# Mutating an antibody Fv against ribosomal protein bS20

## The starting design

The starting design was an antibody Fv modelled against a largely helical, lysine- and arginine-rich surface of bS20, a protein of the bacterial small ribosomal subunit.

Target: MANIKSAIKRAELNVKQNNRNSAQKSAMRSAIKAFEANPNEELFRAASSSIDKAKSKGLIHKNKASRDKARLASKLAK

Starting design: VH: QITLKESGPTLVKPTQTLTLTCTVSGFSLTRAQVNWIRQPPGKALEWLGVIWGIDRKNYNAAFMSRLTITKDNSKNQVVLTMNNMDPVDTATYYCAREYSIGFSTALDYWGQGTLVTVSS VL: DIQMTQSPSSLSASVGDRVTITCKASQDVFSDLAWYQQKPGKAPKLLIYDADTRHTGVPDRFSGSGYGTDFTFTISSLQPEDIATYFCQQDANGEFTFGQGTKLEIK

Co-folded model of the target and the binder:
């Protein structure tokens, strides 16, 4: 009971601390959605660049960035 | 309608090689990622590996020495091969489609699973 | 590798109760966290992805929250059909790791 309440409080605090990174995540999400709606090389490069920028800011792990770019590349492959 | 279905042997002996086939429908393997996951009886799910639409693969390090995932896009089949089976590998084996928008990757469609028993 | 630990391992609650389950990651997983429902003999069903986003067709009573290492899953008003095991899954490091699950029973 007490352990669960502490975990809830930590989860709430972590969400508030993440708010300052919200704009960068929104930009990455938007670039990925734009590519997924109309897969092409120009939008692939834009989405990939946004993923790499998020990685360099520490918002996603390098292996996650690599996995996500491979996922987008699969949508180009046809 | 999106479906996945696992097929293959339900009983293997220790040291034998397991081969399971995941047959998919309703989506293209050239544009999607398919994962293999297993669940030992009464235990947590364990991720085994993934194959991407671009034919890239990645495996759980604990299994990579004996695990191979391949696919045939024209047959809508993804194949799991696991060498040197042991009784601890007894589990229900699932294939599942990867779902991802932006940040997190999840598994939105799962096969029904197939129980593979490894015993003498 | 990233370990996922759930609390509690099991719980009993009455229809209409608010139920909360927690998941703790051994390393930062950011918002890369999903929640699943698994009924006996069935494959898991995706409920929540990206920590707080409901998958299509999932009732509003199911919700998730958290970032980093501490996450919560809540059923706002427990229904009889919610008897299942619930578990979290991270994908932050290019691999999937699952929590050990929380078995939920109706009193």
């Amino acid at each position: 009971m007490a352990n669960i309440k502490s975990a809830i409080k930590r989860a709430e605090l972590n969400v508030k601390q993440n708010n300052r990174n919200s704009a960068q995540k929104s930009a990455m999400r938007s670039a990925i959605k734009a590519f997924e709606a109309n897969p092409n090389e120009e939008l692939f490069r834009a989405a990939s660049s946004s993923i790499d920028k998020a990685k360099s800011k520490g918002l996603i792990h390098k292996n996650k960035a690599s996995r996500d770019k491979a996922r987008l590349a699969s949508k180009l492959a046809k | 309608q999106i479906t996945l279905k696992e097929s293959g042997p339900t009983l293997v002996k220790p040291t034998q090689t397991l081969t399971l086939t995941c047959t998919v429908s309703g989506f293209s393997l050239t544009r999607a990622q398919v994962n293999w996951i297993r669940q030992p009886p009464g235990k947590a799910l364990e991720w085994l590996g993934v194959i991407w639409g671009i034919d890239r693969k990645n495996y759980n390090a604990a299994f990579m020495s004996r695990l191979t995932i391949t696919k045939d896009n024209s047959k809508n089949q993804v194949v799991l091969t696991m060498n040197n089976m042991d009784p601890v590998d007894t589990a229900t084996y699932y294939c599942a489609r990867e779902y991802s928008i932006g940040f997190s990757t999840a598994l939105d469609y799962w096969g029904q699973g197939t129980l593979v028993t490894v015993s003498s | 590798d990233i370990q996922m630990t759930q609390s509690p391992s099991s719980l009993s609650a009455s229809v209409g109760d608010r139920v909360t389950i927690t998941c703790k990651a051994s390393q930062d997983v950011f918002s890369d966290l999903a929640w699943y429902q698994q009924k006996p003999g069935k494959a898991p069903k995706l409920l929540i992805y990206d920590a707080d986003t409901r998958h299509t067709g999932v009732p509003d009573r199911f919700s998730g929250s958290g970032y980093g290492t501490d996450f919560t899953f809540t059923i706002s008003s427990l229904q009889p059909e919610d008897i299942a095991t619930y578990f979290c899954q991270q994908d932050a490091n290019g691999e999937f790791t699952f929590g050990q699950g929380t078995k939920l029973e109706i009193k």

All structures and effects described here came from computation, and none was measured in an experiment. Binder residues are marked HC (heavy chain) or LC (light chain) and numbered sequentially along each chain; unmarked residues belong to the target.

The heavy chain lay along a target helix. HC Trp52 rested against Arg67, Ala70 and Arg71, while HC Gln33, HC Gly53 and HC Ile54 hydrogen-bonded to Ser74. HC Phe103 reached another helix at Lys25, Met28 and Arg29. Salt bridges joined HC Glu98 to Arg67, LC Asp50 to Arg29 and LC Asp91 to Lys64.

## HC G53L

With HC G53L, predicted binding was greatly reduced relative to the starting design. The backbone of HC Gly53, in CDR-H2, had hydrogen-bonded to Ser74, whereas the leucine design could not be placed reliably on the target. A backbone this close to a helix probably left little room for a branched side chain. Glycine was kept.

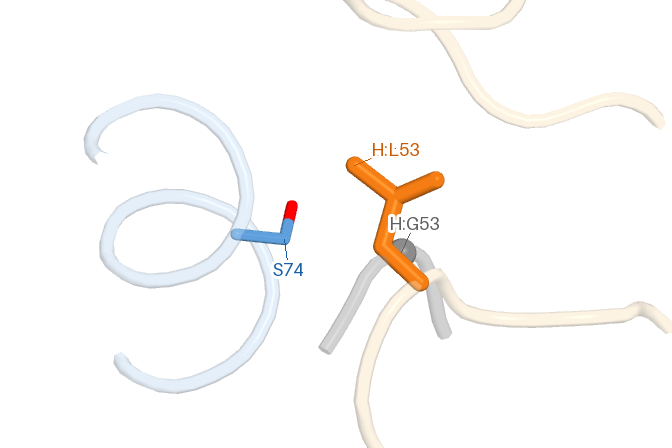
HC G53L near Ser74, with the old side chain in gray, the new one in orange and the target in blue. Each close-up shows one of several predicted models, with close polar atoms joined by dashes; the text follows the consensus of the predictions, so the two can differ.

## LC G94D

LC G94D was predicted to be strongly deleterious and was set aside. LC Gly94, in CDR-L3, had made a backbone hydrogen bond to Arg67. Aspartate might seem a natural partner for that arginine, yet no convincing complex emerged. The loop may have needed glycine's small size or its unusual range of backbone angles.

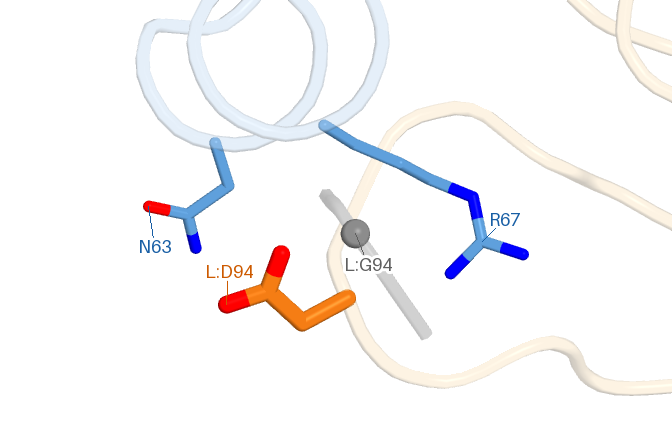
LC G94D beside Asn63 and Arg67.

## HC G53D

HC G53D made the Fv far less likely to bind, by the model, so the starting design stood. Where glycine had bonded to Ser74 through its backbone, aspartate left the binding mode uncertain. Since a hydrophobic and a charged replacement fared alike, size or backbone geometry was a likelier cause than polarity.

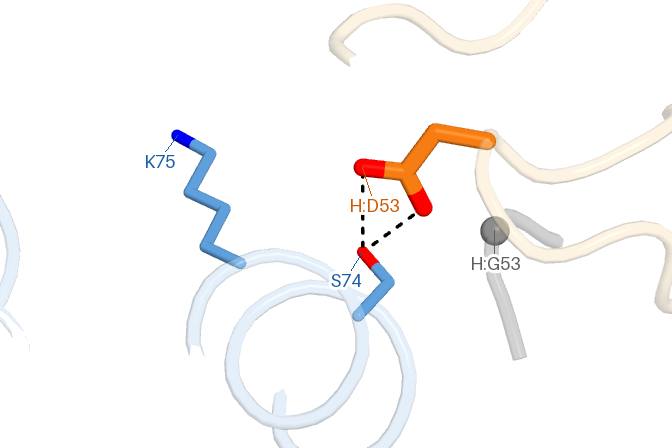
HC G53D with Ser74 and Lys75.

## HC G102K

Predicted binding was essentially unchanged by HC G102K. In CDR-H3, HC Gly102 had only grazed Met28, Ile32, Asp68 and Arg71. The lysine lay against Arg29, and its backbone hydrogen-bonded to Arg71. Elsewhere, HC Phe103 added packing with Ile60 and Lys64, and Lys64 traded a hydrogen bond with HC Thr105 for one with the backbone of LC Asp91. The extra contacts brought no net advantage, and the mutation was not retained.

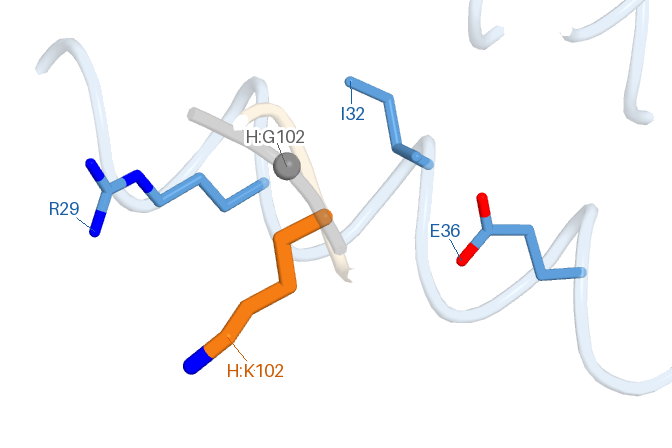
HC G102K among Arg29, Ile32 and Glu36.

## HC Q33A

Predicted affinity decreased with HC Q33A. HC Gln33, in CDR-H1, had both leaned on Arg71 and hydrogen-bonded to Ser74. A methyl side chain has little reach and cannot form that bond, which plausibly explained the loss, although the alanine complex was too uncertain to inspect. Glutamine stayed.

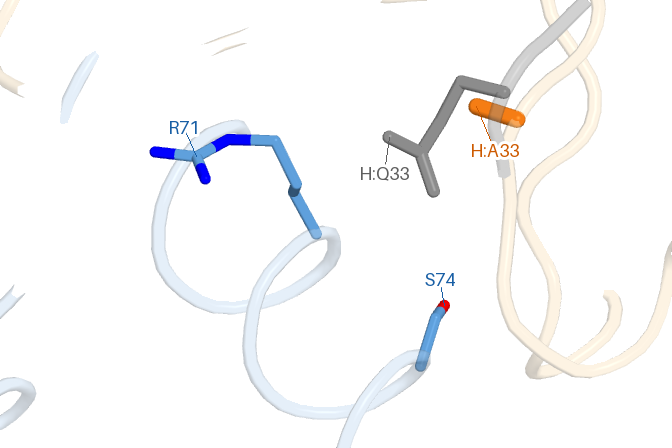
HC Q33A with Arg71 and Ser74.

## LC G94Q

LC G94Q sharply reduced predicted binding and was dropped. In place of the arrangement in which glycine's backbone bonded to Arg67, the model offered no dependable complex. Neutral glutamine had much the same effect as aspartate, suggesting that the difficulty lay in adding a side chain here, whatever its charge.

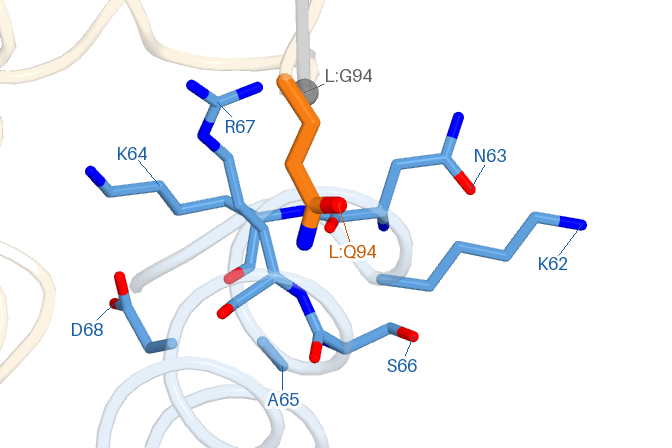
LC G94Q overlaid on the earlier complex, beside the target stretch from Lys62 to Asp68.

## LC N93D

LC N93D was predicted to be neutral. The asparagine had only brushed His61 and Asn63, and the similarly shaped aspartate stayed just as loosely near them and Lys64. HC Arg31 gained a hydrogen bond to the backbone of Lys75. The added charge formed no salt bridge, perhaps explaining the lack of benefit, and the starting design remained the best design so far.

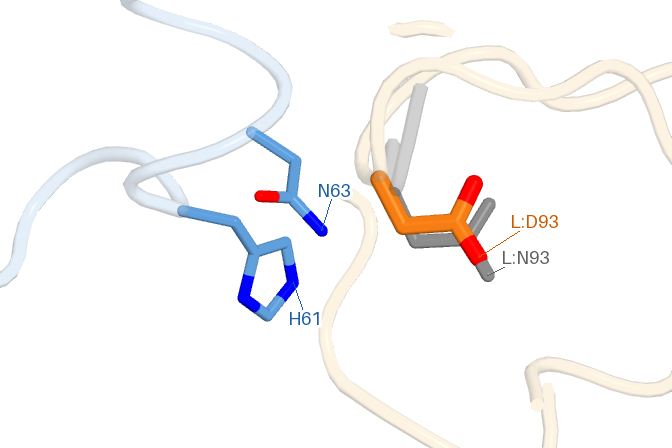
LC N93D next to His61 and Asn63.

## HC W52Y

Predicted affinity increased with HC W52Y, which gave the best design so far. Tyrosine preserved the tryptophan's packing against Arg67, Ala70 and Arg71 but gave up its hydrogen bond to the Arg67 backbone. HC Phe103 gained contact with Ile60, as did LC Pro8 with Ile4. The smaller ring may have let the Fv settle more favorably, though the local contacts alone did not explain the gain.

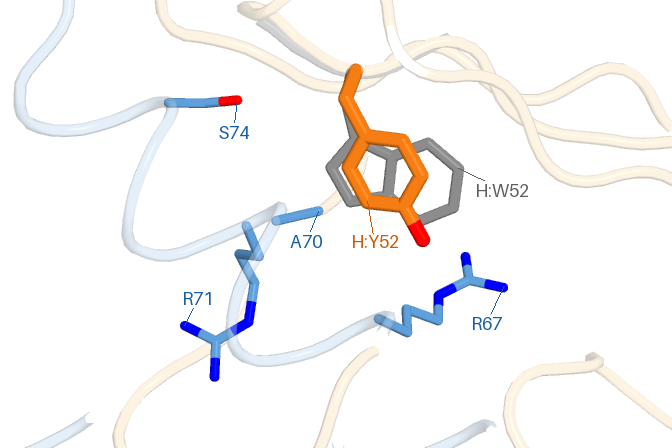
HC W52Y with Arg67, Ala70, Arg71 and Ser74.

## LC F30D

Added to HC W52Y, LC F30D improved predicted binding and was carried forward. In the preceding design, LC Phe30 of CDR-L1 had rested on Lys25 and Leu59. Aspartate instead formed salt bridges with Lys25 and Arg29, so a carboxylate apparently suited this basic patch better than a ring did. HC Asn58 also came against Arg67. The gain came even though Arg67 lost its bonds to HC Asn35 and HC Glu98, and LC Pro8 left Ile4.

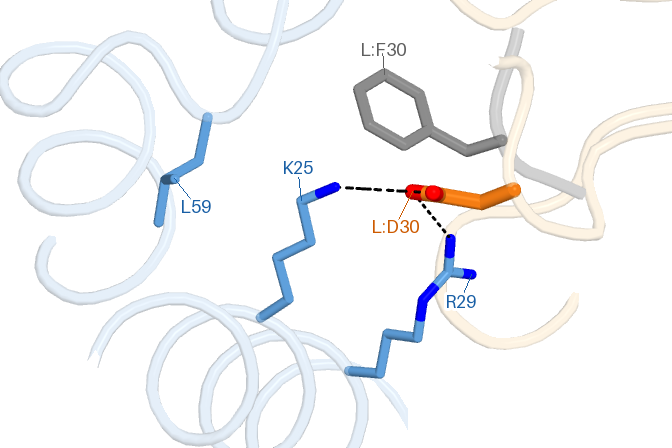
LC F30D near Lys25, Arg29 and Leu59.

## LC D91R

By the model, LC D91R was much less likely to bind than its parent, the double mutant. LC Asp91 had formed a salt bridge from CDR-L3 to Lys64, and with arginine there no trustworthy placement was found. Reversing the charge presumably turned attraction into repulsion while adding bulk. The mutation was discarded.

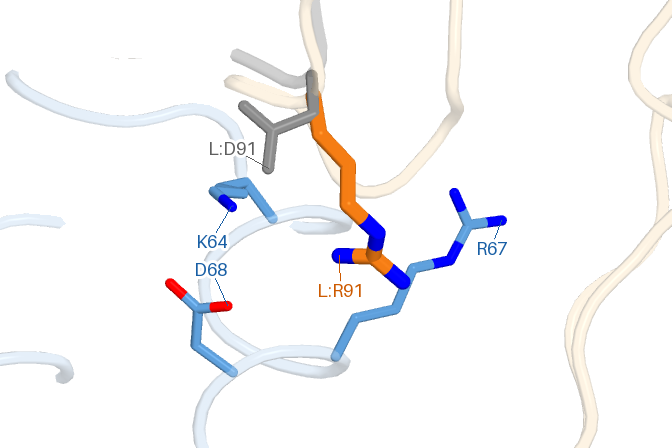
LC D91R overlaid on the earlier complex, with Lys64, Arg67 and Asp68.

## LC D91Y

Predicted affinity decreased steeply with LC D91Y. The salt bridge to Lys64 disappeared, and the Fv sat differently, with a backbone hydrogen bond linking the tyrosine to Lys25. Tyrosine is uncharged, so repulsion could not explain both results at this position. A need for a short, acidic side chain fitted both, and aspartate was kept.

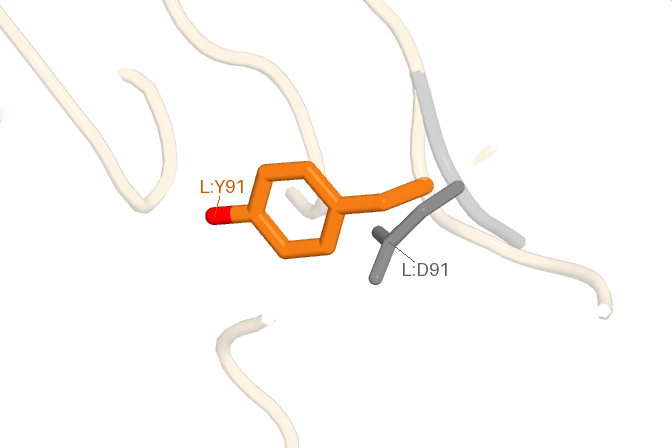
LC D91Y, with the earlier binder superimposed on the variant.

## HC N58D

HC N58D was predicted to be beneficial and joined HC W52Y and LC F30D in the best design so far. HC Asn58, in CDR-H2, had packed against Arg67 and hydrogen-bonded to it. Aspartate kept the packing and made a salt bridge, probably adding attraction with little change in shape.

Neighboring contacts shifted too. HC Arg56 bonded to the backbone of Ser66, and the backbone of HC Ser100 to Lys75. Arg71 gained a salt bridge with HC Glu98 while losing its contacts with HC Ser100 and its hydrogen bond to HC Gly102.

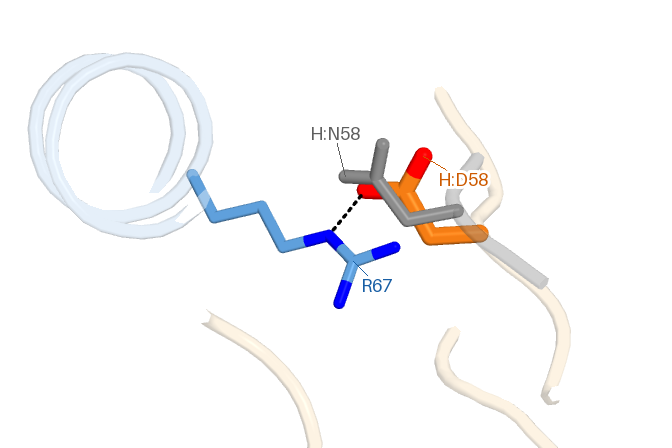
HC N58D beside Arg67.

## HC E98Y

Against that triple mutant, HC E98Y greatly reduced predicted binding and was rejected. It removed the CDR-H3 salt bridge to Arg71, and the model could not settle on a bound arrangement. The ring's bulk may have mattered alongside the lost charge, since the LC F30D design had improved despite losing this glutamate's earlier bridge to Arg67.

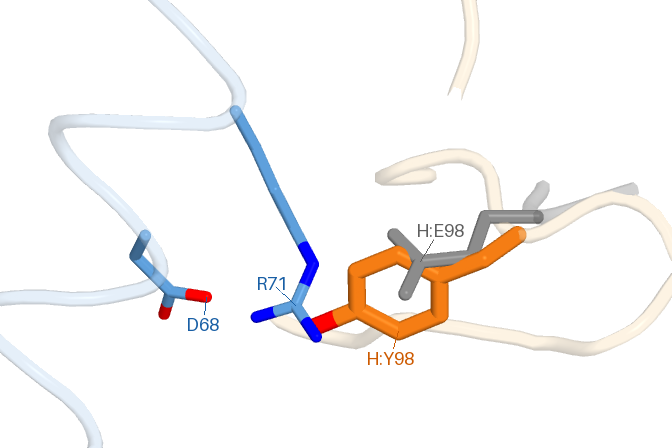
HC E98Y overlaid on the earlier complex, near Asp68 and Arg71.

## LC D32Y

LC D32Y left predicted binding about unchanged. LC Asp32, in CDR-L1, had formed a salt bridge with Arg29, whereas tyrosine lay against Ile60 and Lys64. HC Phe103 lost those same residues and Met28, and picked up Lys33. One set of interactions seemed to compensate for another, and the mutation was not adopted.

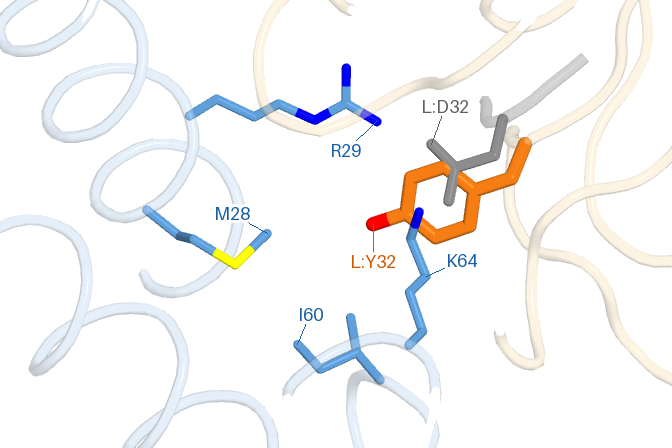
LC D32Y among Met28, Arg29, Ile60 and Lys64.

## HC Q33H

HC Q33H was predicted to be highly deleterious and was not kept. Histidine retained glutamine's packing against Arg71 but lacked its hydrogen bond to Ser74, and HC Phe103 lost contact with Asp68. Together with the alanine result, this suggested that the position needed glutamine's flexible amide to reach Ser74.

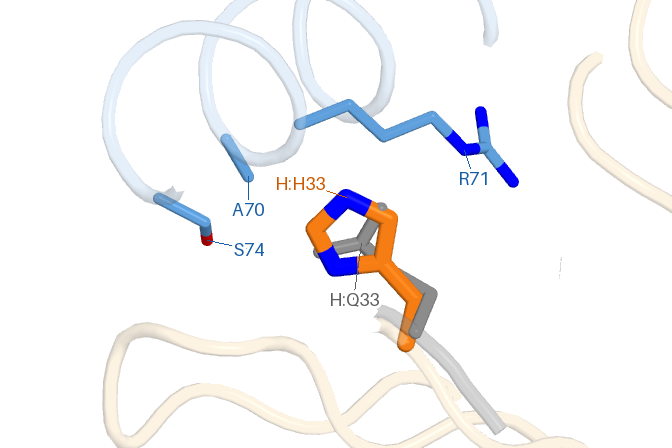
HC Q33H with Ala70, Arg71 and Ser74.

## The final design

The best design overall carried HC W52Y/N58D and LC F30D. By the model, it was far more likely to bind than the starting design, and its interface was predicted with confidence.

Final design: VH: QITLKESGPTLVKPTQTLTLTCTVSGFSLTRAQVNWIRQPPGKALEWLGVIYGIDRKDYNAAFMSRLTITKDNSKNQVVLTMNNMDPVDTATYYCAREYSIGFSTALDYWGQGTLVTVSS VL: DIQMTQSPSSLSASVGDRVTITCKASQDVDSDLAWYQQKPGKAPKLLIYDADTRHTGVPDRFSGSGYGTDFTFTISSLQPEDIATYFCQQDANGEFTFGQGTKLEIK

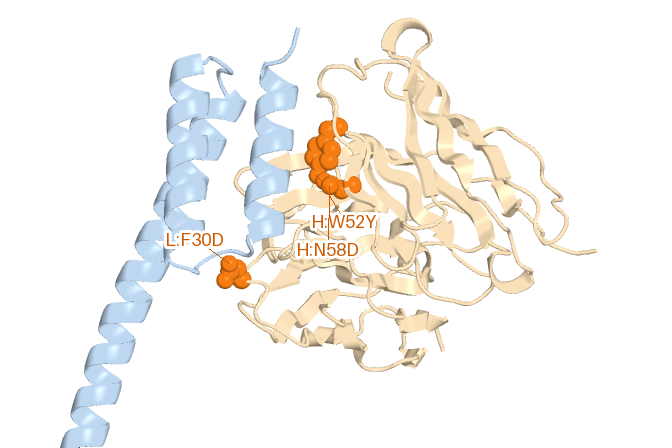
The whole final complex, with the target in pale blue, the binder in pale orange and the side chains of HC W52Y/N58D and LC F30D as orange spheres.

## What this target wants from a binder

The predictions favored acidic side chains paired directly with the target's basic residues: LC Asp30 with Lys25, LC Asp91 with Lys64, HC Asp58 with Arg67 and HC Glu98 with Arg71. Charge was not decisive everywhere, since an unpaired aspartate at LC position 93 added nothing and tyrosine could stand in for LC Asp32.

Along the helix bearing Arg67 to Ser74, the model preferred tyrosine to tryptophan at HC position 52, and a hydrogen-bonding glutamine at HC position 33. HC Ile54 and HC Phe103 supplied hydrophobic packing, though neither was varied. The predictions argued against replacing HC Gly53 or LC Gly94, whose backbones met the target directly, and against putting bulky neutral or basic residues in place of LC Asp91, or an aromatic ring in place of HC Glu98.